# Antibody Fv variants against a Chloroflexota HD domain-containing protein

The starting design was an antibody Fv modelled against an HD domain-containing protein from Chloroflexota. HC and LC denote the binder's heavy and light chains, each numbered sequentially rather than by an antibody scheme.

Target: MLSEAEFALFLRFDRGERWHSYRVMRTLQEAGHGRLELLKAALLHDVGKTQSPLSVWDRSLIVVVKKLLPGKTAVWGNHTQPGWKRPFVVKAQHPEWGAQLAAAAGSSDLVVNLIRRHQDNLTAEDTSEEDELLHLLQWADDKN

Starting design: VH: EVTLKESGPALVKPTQTLTLTCTFSGFSLSSWVMVAGWIRQPPGKALEWLANIVVSDGKYYNPSLKNRLTISKDTSKNQVVLTMTNMDPVDTATYYCARIWVLAIAVWGQGTMVTVSS VL: DIQMTQSPSSLSASVGDRVTITCLASEDVDNDLAWYQQKPGKAPKLLIYAADKLYSGVPSRFSGSGSGTDYTLTISSLQPEDFATYYCQQYDRVPRTFGGGTKVEIK

The predicted pose of the binder on its target:
């Protein structure tokens, strides 16, 4: 399924993230959505997080701040030199980082775009074929 | 605008094989998001899902009917075909073809009534 | 197989009334639930997907809510064109299954 370069990206995940990404792919397959590019995107969608791994404390901090200061997570996520804001930067920017990693590994434009956009807010008005695949990716991710 | 039109016989005798054809307009069956399906509704009763087919030629059937159903596609004609063997009077229903969008049925055909009787 | 139980099976209401229809799944369907409207002699139309998301072109008086096994369709102010039978459908697992329907009639 994955090329050698794409498989090398997948191996950057820890065991928990590899299992999660595999479950997302399997959820799509069992629902009848076996488009190759969609399945590749499912396996690789979070790979940008491997650039700056988050601890349990980092993830807990993001959750607490979103509840208490919801506007600040977006502002803090836009920093280029994160320092103490690193968890918020990773949350906001890993889709783009993953897209760049996938493109460098030779993934198709569709795979790259699905990874880049995997956290976009979509509605029923987003009706392109890429948008429909993205709806499916988000659905499968949410179930896992 | 996506539209779907069912065609096939209105009357089928018990034990015969039903073949229904669905023709898609405004949506290509070669699309990488193609999911199509069939649903039936007996007169005055609830809807029953029959089968789905996807662009990768994956085929999914209602388990209660799986030995009787075959779904296929002809991308050159932009058509999806349902075959149902060993028809019985209890299979009398309106048969709808469907375009599945994000797992929900977004577009339904107008339906074709199939009566099974001697 | 997941059984979908709708209630009520029928109801009568006046134009302007708030109408609620419930759908109970025999197992958790994780918000993989759609609502359809069907008028006599016509094919169904999609109203709501993912339990609470409004499909394109559907009037805002329609809304969906719920989670787990319990789901609700609400029509905030019933209009004359809303006479129809309403069906819920789960798409969490095969076979996809529908509720028995709720017929909405004018008083």

The heavy chain lay across a largely helical surface. HC Val33 and HC Trp101 packed against target Glu132, which formed a salt bridge with HC Arg99, while HC Trp32 and HC Val54 met a target loop at Arg35 and Gly32. LC Asp30, Asp32 and Asp92 surrounded target Lys143, and LC Tyr49 and Tyr55 rested on target Ala124.

All structures and effects described here were computed by structure prediction, not measured. Each candidate was compared with the template, the best design up to that point.

## 1. HC S31R + HC W32K

In CDR-H1, HC Ser31 grazed target Glu129 and HC Trp32 lay against target Arg35. Making both basic was predicted to destabilize the complex. No reliable binding geometry emerged. Lysine may have been poorly suited to the positive charge of Arg35, but this pair alone could not separate the edits.

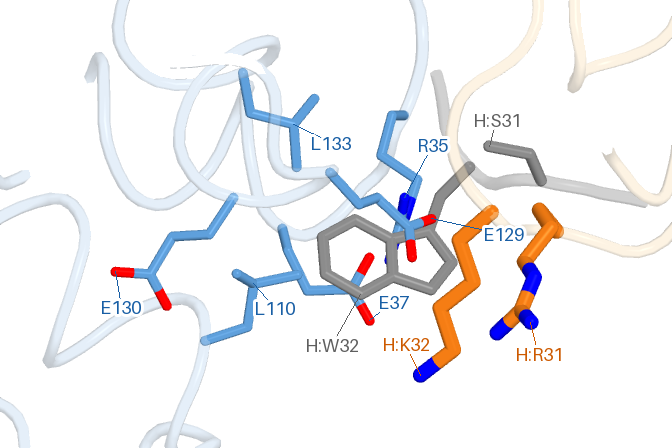
HC S31R + HC W32K, with old side chains in gray, new ones in orange, and target residues including Arg35 and Glu129 in blue. Dashes in these pictures mark polar contacts in a single prediction; the text follows the consensus of the predictions, so the two can differ.

## 2. HC S31Y

Tyrosine replaced HC Ser31 at the fringe of target Glu129. The result was a predicted loss, with the Fv's position left uncertain. A bulky neutral ring may have offered this acidic patch little.

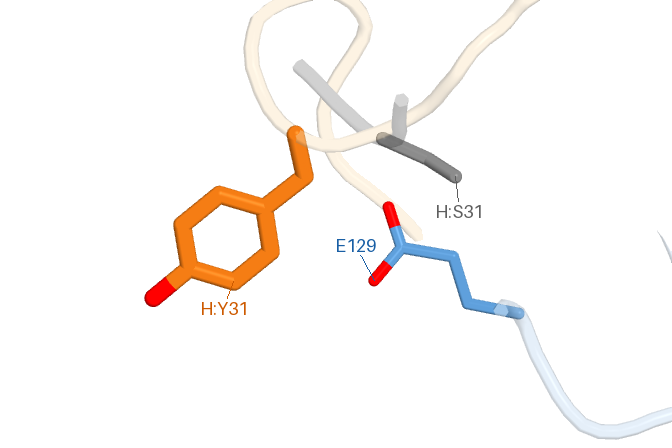
HC S31Y beside target Glu129.

## 3. HC Y60S + HC V102A

Two side chains were shortened: HC Tyr60 in CDR-H2, which skimmed target Gln29, Glu30 and Gly32, and HC Val102 in CDR-H3, which touched target His135. The modelled interaction got weaker, and no dependable contacts could be read. Lost packing at either site could have been responsible.

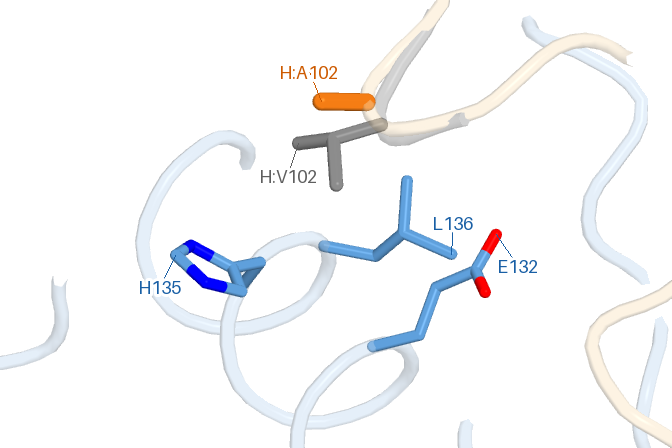
HC V102A, laid onto the template's pose, near target Glu132, His135 and Leu136.

## 4. HC R99Y + LC Y55F

HC Arg99 in CDR-H3 paired with target Glu132, and LC Tyr55 in CDR-L2 contacted target Ala124. Editing them together was predicted to be damaging and left the binding mode unresolved. Removal of the salt bridge was a plausible cause, though neither edit was tested alone.

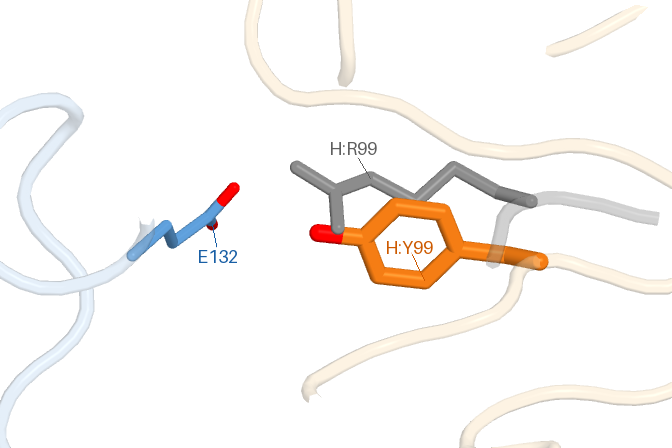
HC R99Y beside target Glu132.

## 5. HC V33R + HC W101N

Polar side chains replaced HC Val33, which sat against target Glu129, Glu132 and Leu133, and HC Trp101, which spanned target Ala124, Glu132 and His135. This was predicted to diminish binding. The candidate could not be placed with confidence, perhaps because two central packing residues changed at once.

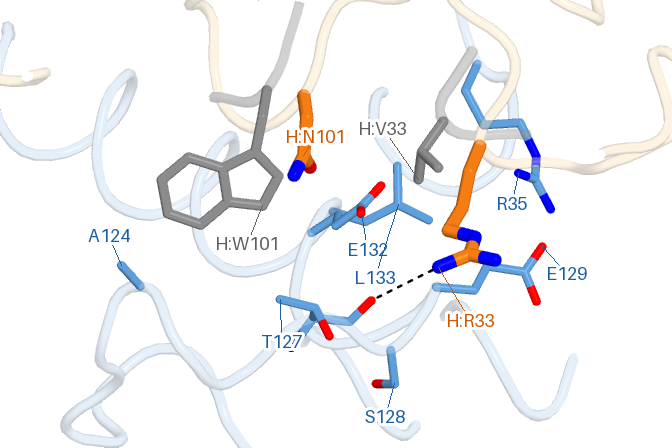
HC V33R + HC W101N among target residues including Ala124, Glu129, Glu132 and Leu133.

## 6. HC S31T

This edit added a methyl group to HC Ser31, in marginal contact with target Glu129. A predicted loss followed, without a trustworthy structure. The serine's sparse contacts did not explain why so modest a change mattered.

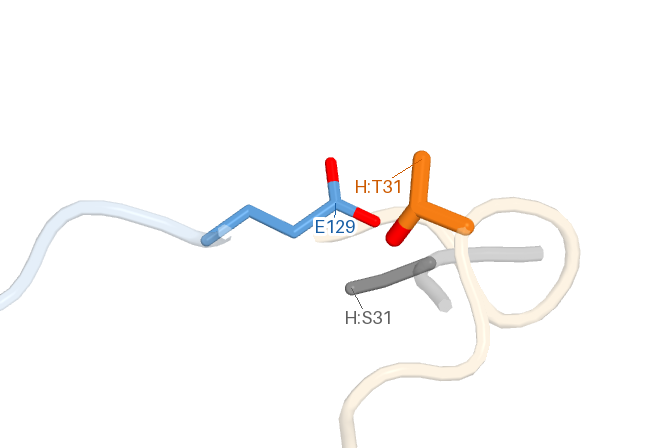
HC S31T near target Glu129.

## 7. LC Y49S

The framework residue LC Tyr49 packed against target Ala124 and hydrogen-bonded to its backbone. Serine there was predicted to destabilize the complex. Its contacts were uncertain, but it was probably too short to reach the loop that tyrosine had held.

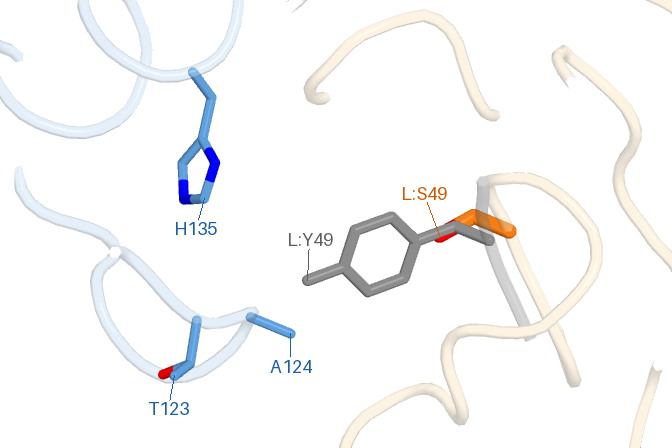
LC Y49S with target Thr123, Ala124 and His135.

## 8. HC V102L

HC Val102, resting on target His135, was lengthened to leucine. The modelled interaction weakened, and no clear orientation was found. Since both residues are hydrophobic, size or branching seemed the likelier cause.

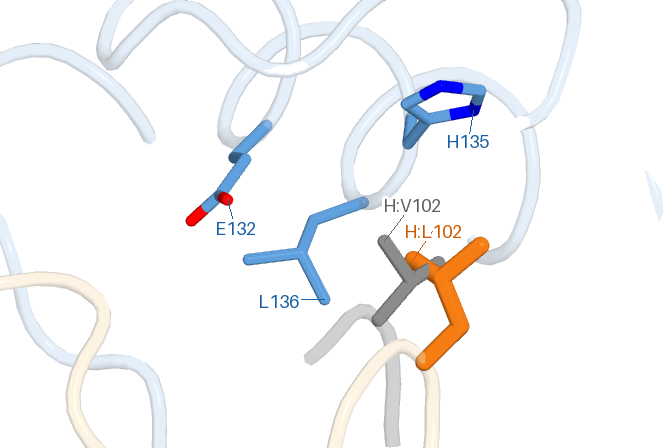
HC V102L near target Glu132, His135 and Leu136.

## 9. LC D32M

LC Asp32 in CDR-L1 made a hydrogen bond to target Trp139 and a salt bridge with target Lys143. Methionine was predicted to be damaging, and the resulting arrangement was unreliable. A neutral thioether presumably could not replace a carboxylate serving both partners.

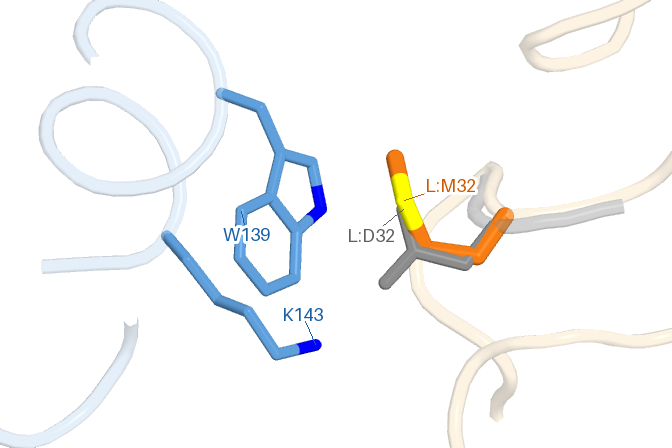
LC D32M beside target Trp139 and Lys143.

## 10. HC V33T

Threonine put a hydroxyl in place of one methyl of HC Val33, next to target Glu129, Glu132 and Leu133. On this template, the edit was predicted to diminish binding. The geometry was too doubtful to interpret, though the hydroxyl may have lacked a well-positioned partner in this setting.

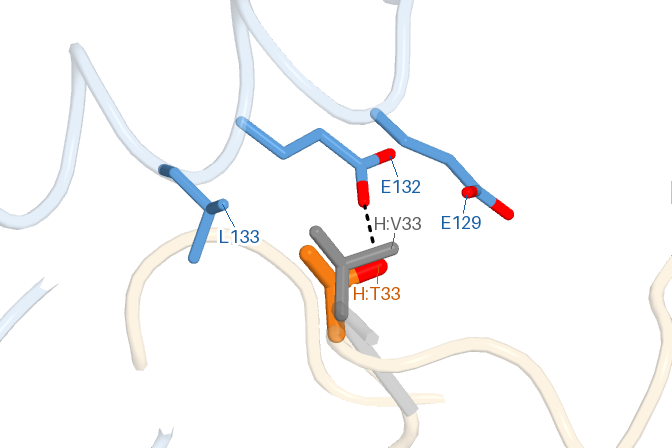
HC V33T with target Glu129, Glu132 and Leu133.

## 11. HC V33R

Arginine alone replaced HC Val33 against target Glu129, Glu132 and Leu133. The outcome was a predicted loss, with no settled placement. Despite the nearby acids, the site may have been too tight for arginine. This edit could therefore account for candidate 5, leaving the effect of HC W101N unknown.

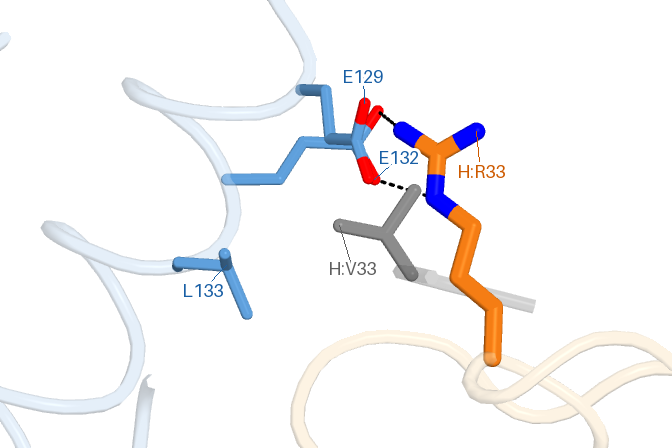
HC V33R near target Glu129, Glu132 and Leu133.

## 12. HC V102F

An aromatic ring was introduced where HC Val102 met target His135. It was predicted to destabilize the complex, and its contacts could not be assigned. Together with the leucine result, this suggested limited room against the target helix.

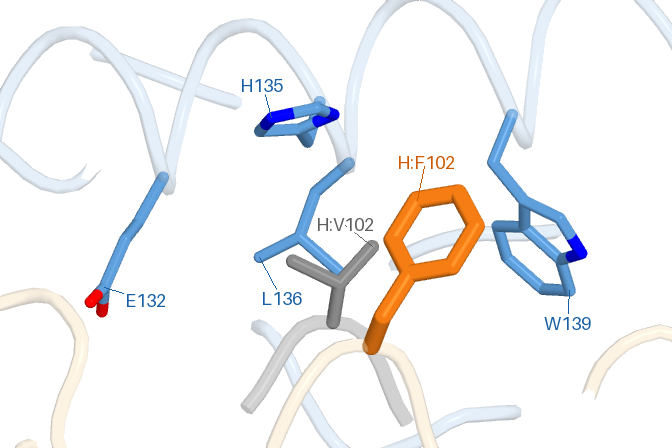
HC V102F with target Glu132, His135, Leu136 and Trp139.

## 13. HC V35I + HC L103F

Two hydrophobic residues were enlarged: HC Val35 in CDR-H1, which just brushed target His33, and HC Leu103 in CDR-H3, which leaned on target Trp139. The modelled interaction became weaker and its geometry ill defined. Crowding was possible at either position.

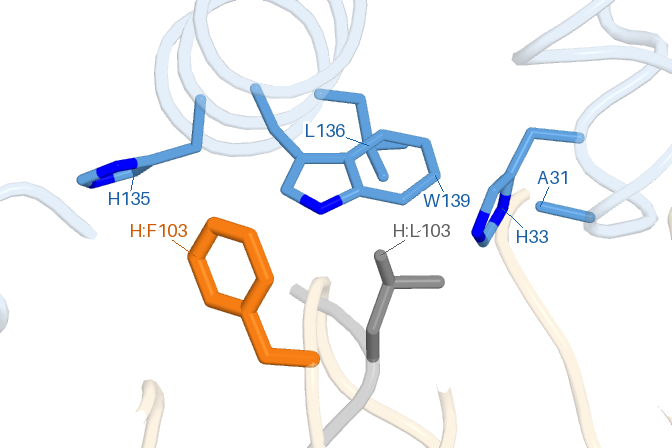
HC L103F with target residues including His135, Leu136 and Trp139.

## 14. HC S31R

Arginine replaced HC Ser31, which scarcely reached target Glu129. This was predicted to boost binding, and the candidate became the template.

HC Arg31 packed along target Glu129 and formed a salt bridge with target Glu132, while HC Val33 gained contact with target Leu136. Length and positive charge together probably let arginine engage this acidic helix as tyrosine and threonine could not. The comparison also implicated HC W32K in candidate 1, which differed only by that edit.

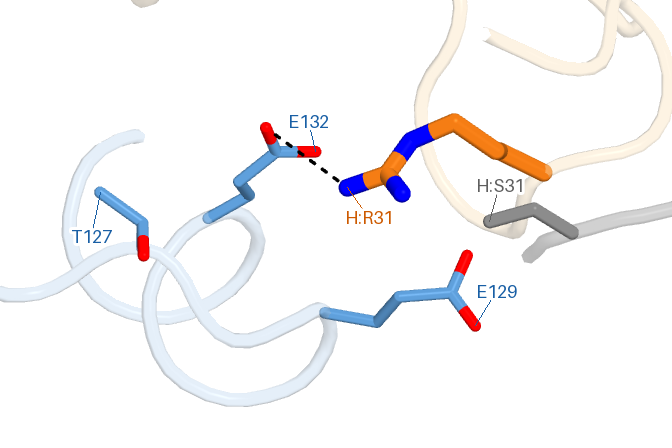
HC S31R with target Thr127, Glu129 and Glu132.

## 15. HC V33T

With HC Arg31 present, HC Val33 touched target Glu132, Leu133 and Leu136. Changing it to threonine gave a predicted gain, and the edit was carried forward.

HC Thr33 kept that packing and added a hydrogen bond to target Glu132, although HC Trp32 lost a contact with target Glu130. The same edit had been a predicted loss in candidate 10. HC Arg31 may have seated the loop so that the hydroxyl could meet the carboxylate, repaying the cost of shedding water.

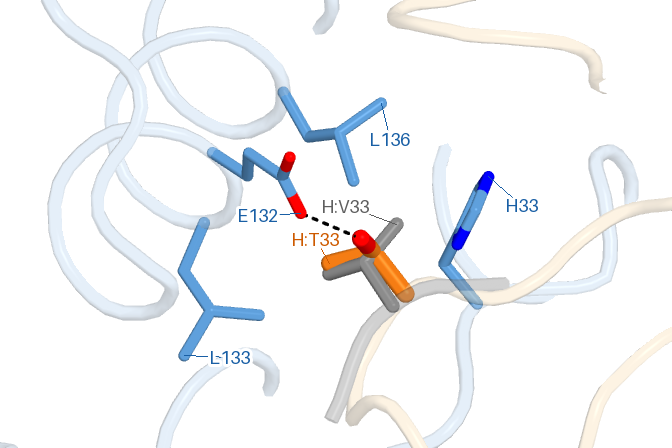
HC V33T with target His33, Glu132, Leu133 and Leu136.

## 16. HC V35E + HC Y60F

In this template, HC Val35 lay just within reach of target His33, and HC Tyr60 rested on target Gly32. The paired edits were predicted to be advantageous, and both were kept.

HC Glu35 hydrogen-bonded to target His33, HC Phe60 covered target Ala31 as well as Gly32, and HC Arg31 gained packing against target Glu132. The carboxylate gave the histidine a polar partner, and the ring may have fitted these small residues better without its hydroxyl. Neither edit could be credited separately.

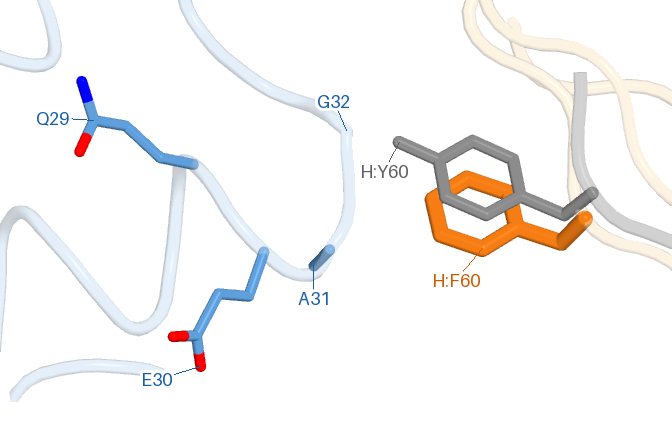
HC Y60F beside target Gln29, Glu30, Ala31 and Gly32.

## The final design and what the predictions favored

Candidate 16 was the best overall, carrying HC S31R + HC V33T + HC V35E + HC Y60F. It showed a large predicted gain over the starting design, and its interface was modelled with confidence.

Final design: VH: EVTLKESGPALVKPTQTLTLTCTFSGFSLSRWTMEAGWIRQPPGKALEWLANIVVSDGKFYNPSLKNRLTISKDTSKNQVVLTMTNMDPVDTATYYCARIWVLAIAVWGQGTMVTVSS VL: DIQMTQSPSSLSASVGDRVTITCLASEDVDNDLAWYQQKPGKAPKLLIYAADKLYSGVPSRFSGSGSGTDYTLTISSLQPEDFATYYCQQYDRVPRTFGGGTKVEIK

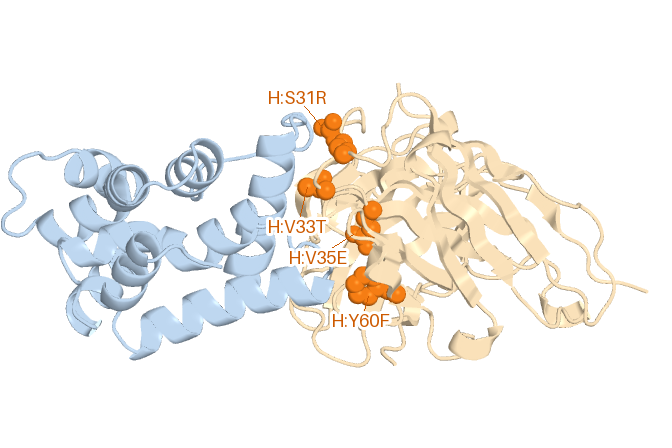
The final complex, with the target in pale blue, the binder in pale orange, and side chains that differ from the start as orange spheres.

The predictions favored surrounding target Glu132 with complementary partners: arginines at HC 31 and 99, and threonine at HC 33, which helped only with HC Arg31 present. They preferred tryptophan to lysine at HC 32, against target Arg35, Leu110, Glu129 and Leu133. HC Glu35 and HC Phe60 were favored as a pair along target Ala31 to His33.

Elsewhere, the best model retained hydrophobic HC Trp101, Val102 and Leu103 across target His135 and Trp139, LC Tyr49 and Tyr55 on target Ala124, and the acidic LC Asp30, Asp32 and Asp92 around target Lys143. Of these, only HC 102, LC 49 and LC 32 were tested singly.

The predictions argued against tyrosine or threonine at HC 31, larger side chains at HC 33 or 102, shortening LC Tyr49, and removing the carboxylate of LC Asp32. Overall, they favored compact residues where the binder lay close to the helix, with longer charged ones reaching toward complementary partners.